# Side-chain changes in a minibinder against IalB

The target was the invasion associated locus B (IalB) protein from Acuticoccus.

Target sequence: MRSIAALILILFPLSASAQVPQLLQQYGDWEAYRYEANGKTTCYVLTKPKTLAPPNRNHGDVFFFLTTRPGDDVTNEASVLVGYPFAPDSTVTVDIDGREFTMFTKDDGAWVESPADEAQLVAAMRAGSRMTVKGKSARGTETTYTFSLSGVTAGSDRISSGCKN

Starting minibinder sequence: LSEYKKWSDEELRIAIWGITLLIYQLQSELFEAEASEANDEERIAYLRSQIEQEEELRDFAYSLLGLPPNPGYSKDQA

Predicted complex (target, then binder):
């Protein structure tokens, strides 16, 4: 029992309760991750901006994500995370090849409200090469980020097909 | 938790990214559950507990980087 119980405790549920994101692969400028906690699986692909404006400000960590949560039937949820609070009730705009999309803000995050608009944003990301994201901080600073879309299609496909439990 | 003590700063930042995404997901689910007419108090309590657990894990990861809990922004940022 002690030897079997020690082996069981070490093996079970060691990996199942690990709360550490696992890098799946880099796809161009996008990195794909899997995070498992409490029986839930979340996969996401992210990129950091190529340029940040204004250049002489502390933007903190800035990311654009696509997220899949198979247990919740969420696929390709688009989000922005920044290192500052957005201005209350402000919106973030995303421009890809002259097409504009709007994201609502909450604290340091931004999301697309409509599933139909989100699907169009993701389709534009998969077809495009560069994406410009603009917002406004709670302090009133207007921010502009450019992101590469190189690898986002492969990354998005990876987290859609390879995130099943 | 002890696994994080052996991690590099970059590995810790990657962990914080994933934990933060999960927290946002759980907060969205909580908002929907609290707005629902279903009055599912057990699900609401569960979601709150999960958020707290993930926030504690993230706070621990920040402490290993020498940062205060939830330091995502300051008054001097953008």
């Amino acid at each position: 029992m002690r030897s079997i119980a020690a082996l069981i405790l070490i093996l079970f549920p060691l990996s199942a309760s690990a709360q550490v994101p696992q890098l799946l692969q880099q796809y161009g400028d996008w990195e794909a991750y899997r995070y498992e906690a409490n029986g839930k699986t979340t996969c996401y692909v992210l990129t950091k901006p190529k340029t940040l404006a204004p250049p002489n400000r502390n933007h903190g960590d800035v990311f654009f994500f696509l997220t899949t949560r198979p247990g919740d039937d969420v696929t390709n949820e688009a989000s922005v995370l920044v290192g500052y609070p957005f201005a209350p009730d402000s919106t973030v705009t995303v421009d890809i090849d002259g097409r504009e999309f709007t994201m609502f803000t909450k604290d340091d995050g931004a999301w697309v409200e409509s599933p139909a608009d989100e699907a169009q944003l993701v389709a534009a990301m998969r077809a495009g090469s560069r994406m410009t994201v603009k917002g406004k901080s709670a302090r009133g600073t207007e921010t502009t980020y450019t992101f590469s879309l190189s690898g986002v299609t492969a990354g998005s496909d990876r987290i859609s097909s390879g995130c099943k439990n | 938790l002890s696994e994080y003590k052996k991690w590099s700063d970059e590995e810790l930042r990657i962990a914080i990214w994933g934990i933060t995404l999960l927290i946002y997901q759980l907060q969205s689910e909580l908002f929907e559950a609290e707005a629902s007419e279903a009055n599912d108090e057990e699900r609401i309590a569960y979601l709150r507990s999960q958020i707290e657990q993930e926030e504690e894990l993230r706070d621990f990861a920040y402490s290993l980087l020498g940062l205060p809990p939830n330091p995502g922004y300051s008054k001097d940022q953008a």

All structures and binding changes described here were predicted by computation, and none was measured.

## 1. Y4E

According to the structural model, Y4E in the binder's first helix decreased binding. Neither version could be placed reliably on the target, so no contact explained the cost of trading an aromatic ring for a negative charge. The starting design remained the running best.

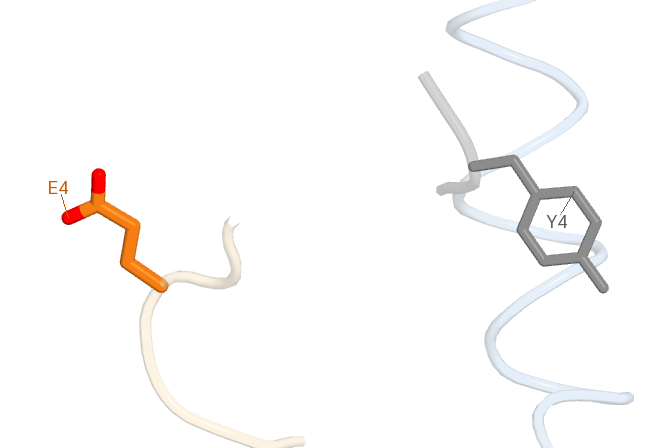
Y4E, with the old binder laid onto the new pose, the old side chain gray and the new one orange; target residues, blue in close-ups, are too distant to be drawn here. Throughout, dashed lines are the polar contacts of just the one model drawn; the description keeps to bonds found in a majority of the models.

## 2. K75Q

With K75Q swapped into its C-terminal loop, the binder was predicted to bind much like the running best. The glutamine made a backbone hydrogen bond with target R139, whereas the lysine's partners were uncertain. That contact brought no evident advantage, and the mutation was not kept.

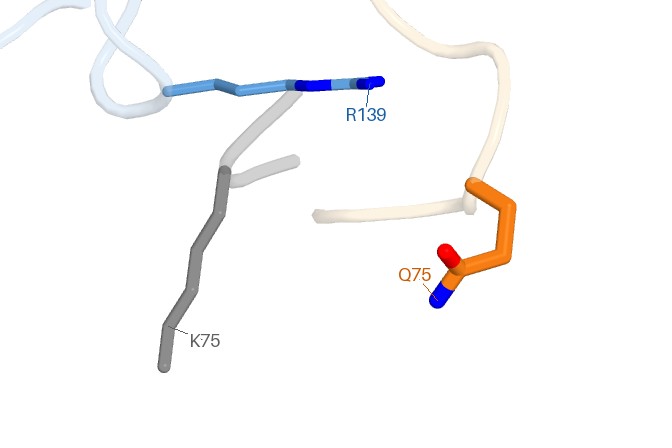
K75Q beside target R139, with the old binder laid onto the new pose.

## 3. Y4V

Introduced into the running best, Y4V produced a predicted loss in binding and was dropped. The binding geometry was again unresolved. Since both a charged and a small hydrophobic replacement fared worse, the tyrosine's size or aromatic ring may have mattered in the first helix.

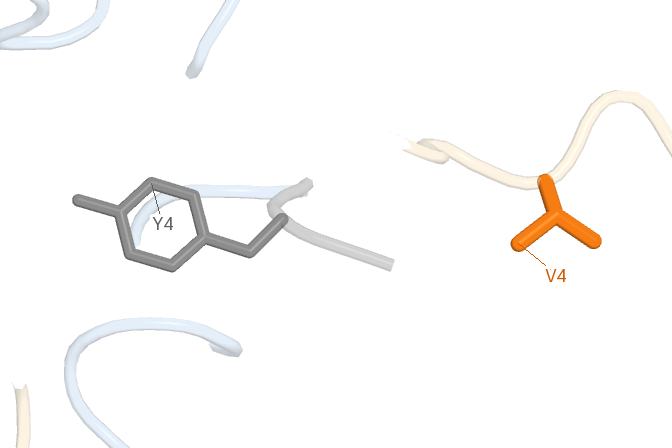
Y4V, with the old binder laid onto the new pose and no target residue near enough to draw.

## 4. Q53H + L57M

In the model, Q53H + L57M left binding essentially unaffected. The pair put an imidazole in place of an amide and a flexible thioether in place of a branched chain, both in the third helix. No dependable contacts emerged before or after, and neither mutation was retained.

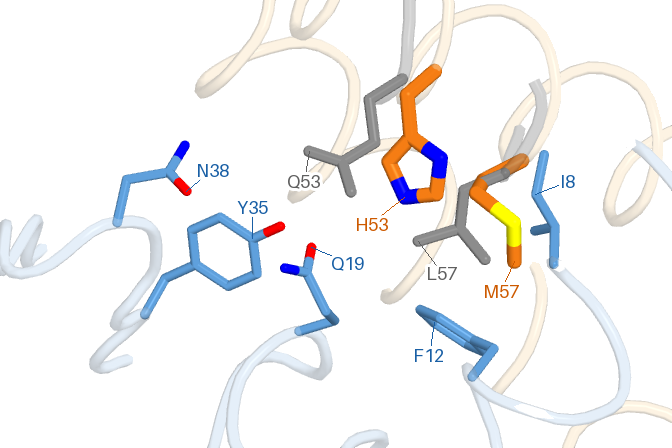
Q53H + L57M with target I8, F12, Q19, Y35 and N38.

## 5. L21F

Swapping L21F into the second helix gave a binder predicted to be weaker, so leucine stayed. Phenylalanine preserved hydrophobic character, which suggested that size or shape mattered here, although the placement was too uncertain to identify a clash.

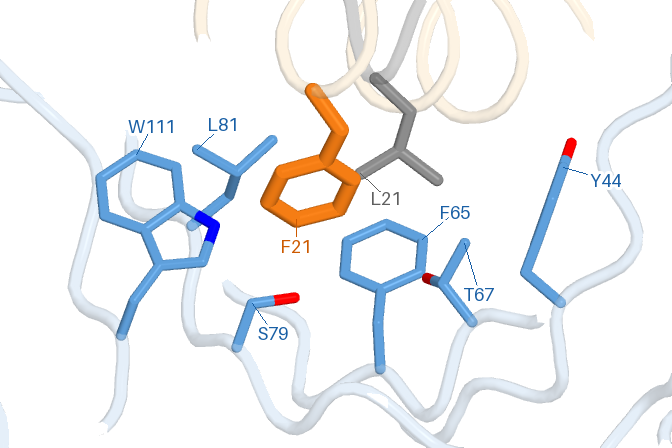
L21F among target Y44, F65, T67, S79, L81 and W111.

## 6. A78H

A78H, at the binder's C terminus, produced no net change in computed binding. Neither the small alanine nor the larger, polar histidine could be assigned trustworthy partners, and the mutation was set aside.

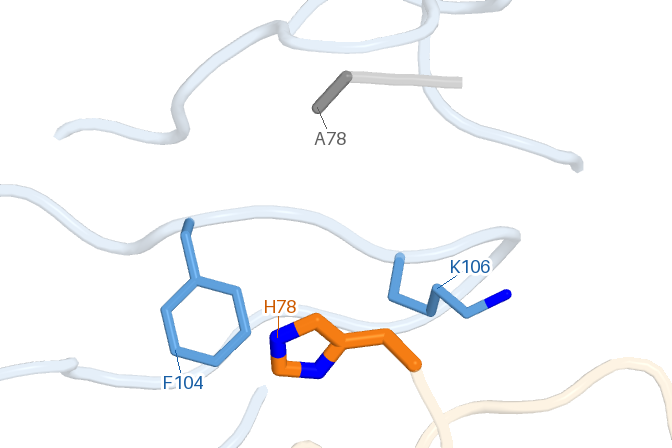
A78H near target F104 and K106, with the old binder laid onto the new pose.

## 7. Y24R + D76F

According to the model, Y24R + D76F decreased binding. The second helix exchanged an aromatic ring for a positive charge, while the C-terminal loop exchanged a negative charge for a ring. With both changed together and the geometry unsettled, neither could be blamed alone. Both were discarded.

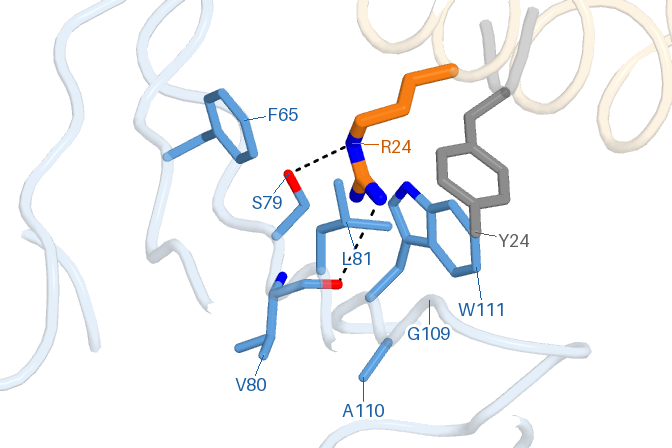
Y24R with nearby target residues, including F65, L81 and W111.

## 8. G18I

With G18I in its second helix, the design ended up a far stronger binder in the prediction. The glycine version had lacked a well-defined position on the target, but the isoleucine nestled against target P21, Y33, Y35, Y44 and L46.

Glycine offered no side chain to this aromatic and aliphatic patch. A branched hydrocarbon probably filled the space and shielded it from water, and replacing a flexible glycine may also have steadied the helix. This variant became the running best.

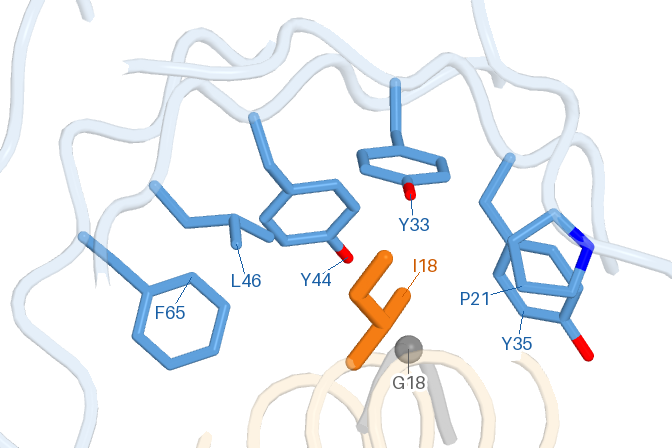
G18I among target P21, Y33, Y35, Y44, L46 and F65.

## 9. D76L

Added to the new running best, D76L produced no appreciable change in predicted binding and was not kept. Both aspartate and leucine joined the binder's loop to target N58 through a hydrogen bond between backbones. That bond required neither side chain, which plausibly explained the tolerance.

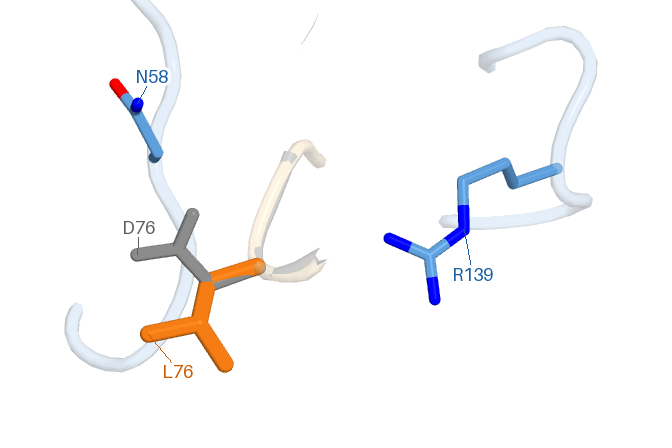
D76L beside target N58 and R139.

## 10. Q50L

The model indicated that Q50L, in the third helix, left binding about the same. Glutamine and leucine each rested against target N38, and a more hydrophobic surface apparently offered little to this polar neighbor. Glutamine stayed.

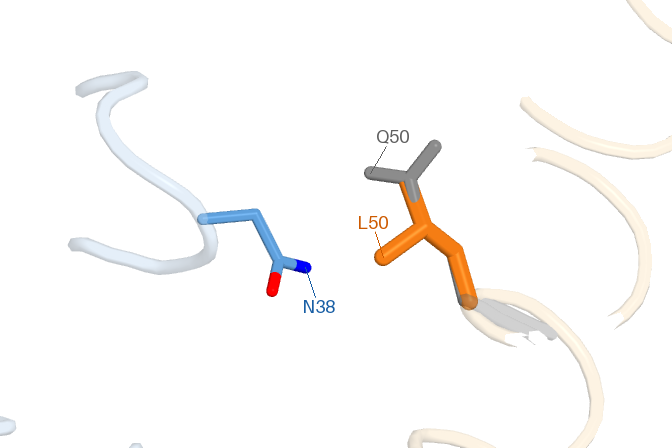
Q50L beside target N38.

## 11. Y24N

Swapping in Y24N made the binder far weaker in the prediction. From the second helix, the tyrosine had lain against target L81 and W111 and hydrogen-bonded to target D108. Asparagine retained only the contact with W111.

Although capable of hydrogen bonding, asparagine was probably too short to cover the hydrophobic surface and reach the polar partner. Tyrosine, combining a broad ring with a hydroxyl at its tip, was retained.

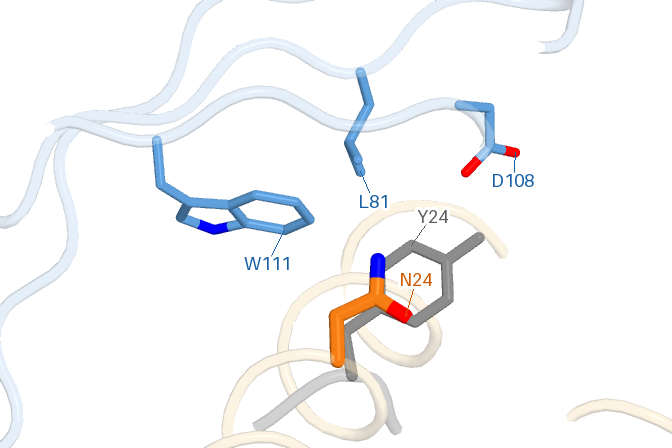
Y24N with target L81, D108 and W111.

## 12. L22V + Y73W

Introduced together, L22V + Y73W produced no net change in modelled binding. In the second helix, valine preserved leucine's contact with target Y35. In the loop, tryptophan kept tyrosine's contact with target P85 and also reached Y84.

Elsewhere, binder T20 met target L81, binder Y24 hydrogen-bonded to the backbone of target D108, and binder E29 formed a salt bridge with target K40. The added contacts did not translate into a better design, and the pair was dropped.

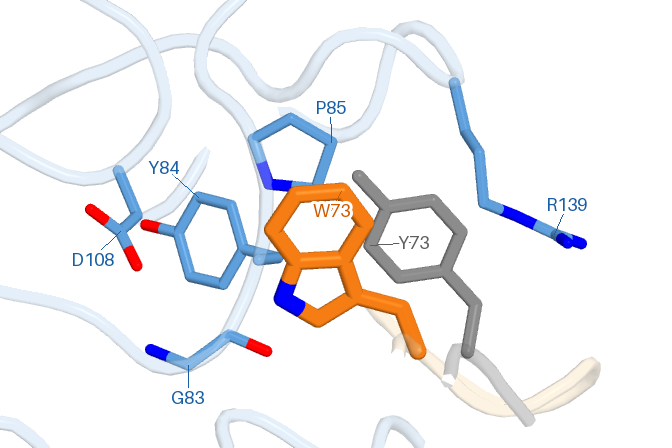
Y73W near target G83, Y84, P85, D108 and R139.

## 13. E3W + L21V

According to the model, E3W + L21V decreased binding, and neither was kept. In the first helix, glutamate had only grazed target A16 and V20, whereas tryptophan settled against V20. In the second, valine maintained leucine's contacts with target Y44, F65 and L81 but lost W111.

Binder Y4 also lost its hydrogen bond to the target Q19 backbone and its contact with V20, and binder L57 parted from target Q19. New hydrogen bonds to target Y44 and E77 and a salt bridge to target R69 did not compensate. Taken with L21F, the result suggested that leucine fitted better than a larger or smaller residue, although E3W could have contributed.

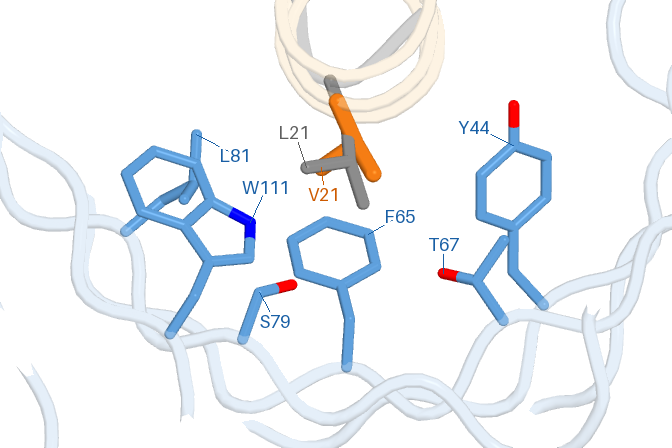
L21V among target Y44, F65, T67, S79, L81 and W111.

## 14. L22R

With L22R in the second helix, the design was expected to bind like the running best. Arginine still leaned on target Y35, perhaps using its aliphatic stem as leucine had used its own chain. Binder Y4 lost its hydrogen bond to the target Q19 backbone without evident net cost. The mutation was not adopted.

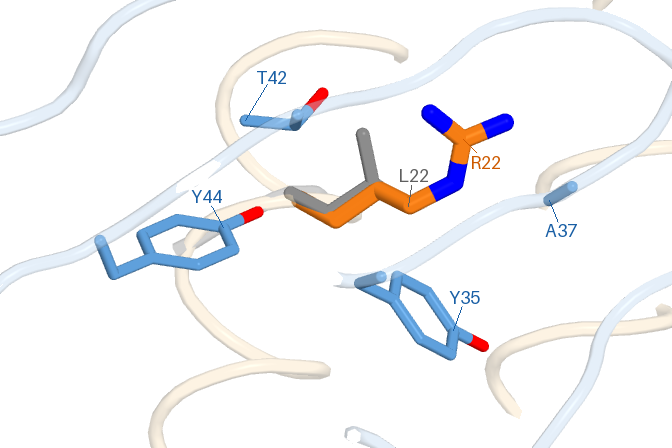
L22R near target Y35, A37, T42 and Y44.

## 15. W7M

Introduced into the loop after the first helix, W7M produced a predicted gain in binding. Tryptophan had touched target V20 and P21, while methionine touched only V20, so the contacts did not explain the gain. A slimmer, flexible chain may have been easier to accommodate. W7M joined G18I in the running best.

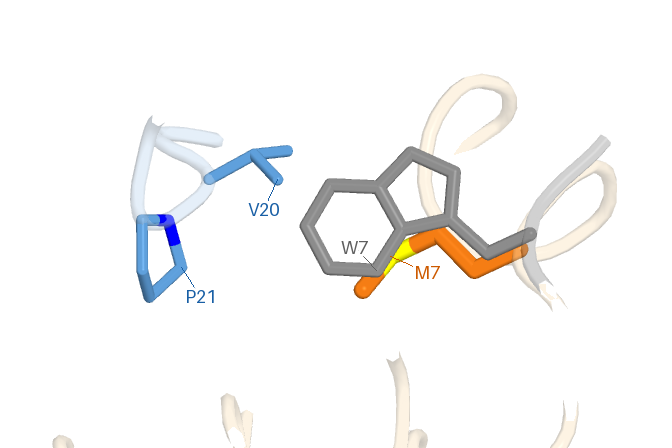
W7M beside target V20 and P21.

## 16. W17G + Q77Y

In the model, W17G + Q77Y increased binding, and both were carried forward. The second-helix tryptophan had hydrogen-bonded to target D61 and pressed against D61, F63, L81 and D108, whereas glycine merely brushed target F63, F65 and L81. In the loop, tyrosine exchanged glutamine's contact with target Y84 for N58 and G60, preserving the backbone hydrogen bond with target R139.

Binder T20 gained contact with target L81, and binder Y24 with target K106, including a hydrogen bond to its backbone. Binder L21, E54 and S74 lost packing with target W111, packing with Y35 and a hydrogen bond to N58, respectively. Removing the bulky ring may have let the helix resettle, or tyrosine may have seated the loop better, but no variant separated the two effects.

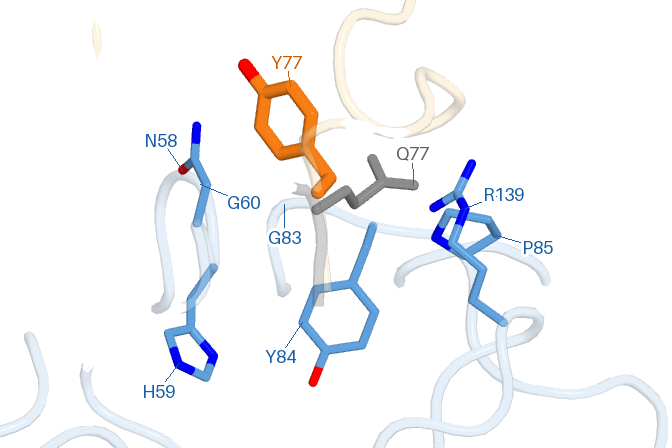
Q77Y with nearby target residues, including N58, G60, Y84 and R139.

## The best design and what the target favored

The best design carried W7M + W17G + G18I + Q77Y. Its predicted binding was far better than that of the start, and its interface was modelled with confidence.

Final sequence: LSEYKKMSDEELRIAIGIITLLIYQLQSELFEAEASEANDEERIAYLRSQIEQEEELRDFAYSLLGLPPNPGYSKDYA

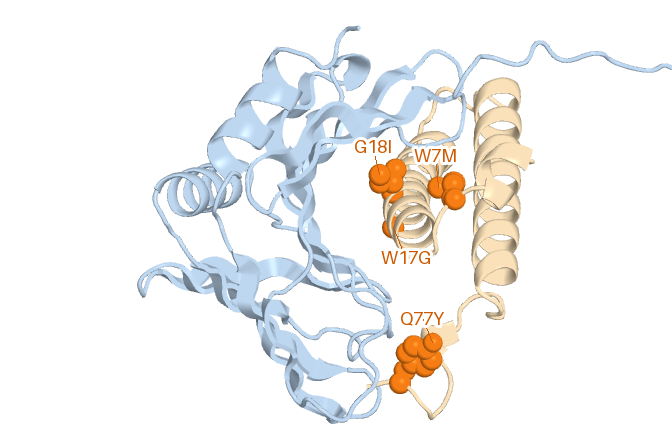
The whole final complex, with the target pale blue, the binder pale orange and the side chains that differ from the start as orange spheres.

The predictions favored an interface built on the binder's second helix. Position 18 benefited from a branched hydrophobic side chain against target P21, Y33, Y35, Y44 and L46. Position 21 appeared to prefer leucine against target Y44, F65 and L81. Position 24 favored tyrosine, which spanned target L81 and W111 while hydrogen-bonding to D108.

At the edges, the predictions favored tyrosine at binder position 4, beside target Q19 and V20, methionine over tryptophan at 7, and glycine at 17 together with tyrosine at 77. The binder's C-terminal loop engaged target N58 and R139 largely through backbone hydrogen bonds and tolerated several side-chain changes, as did binder positions 22 and 50.

The models argued against leaving binder position 18 bare, shortening Y24, replacing Y4 with glutamate or valine, and enlarging or perhaps shrinking L21. Extra contacts alone were a poor guide, since predicted binding responded most to how side chains fitted the target's aromatic and aliphatic surface.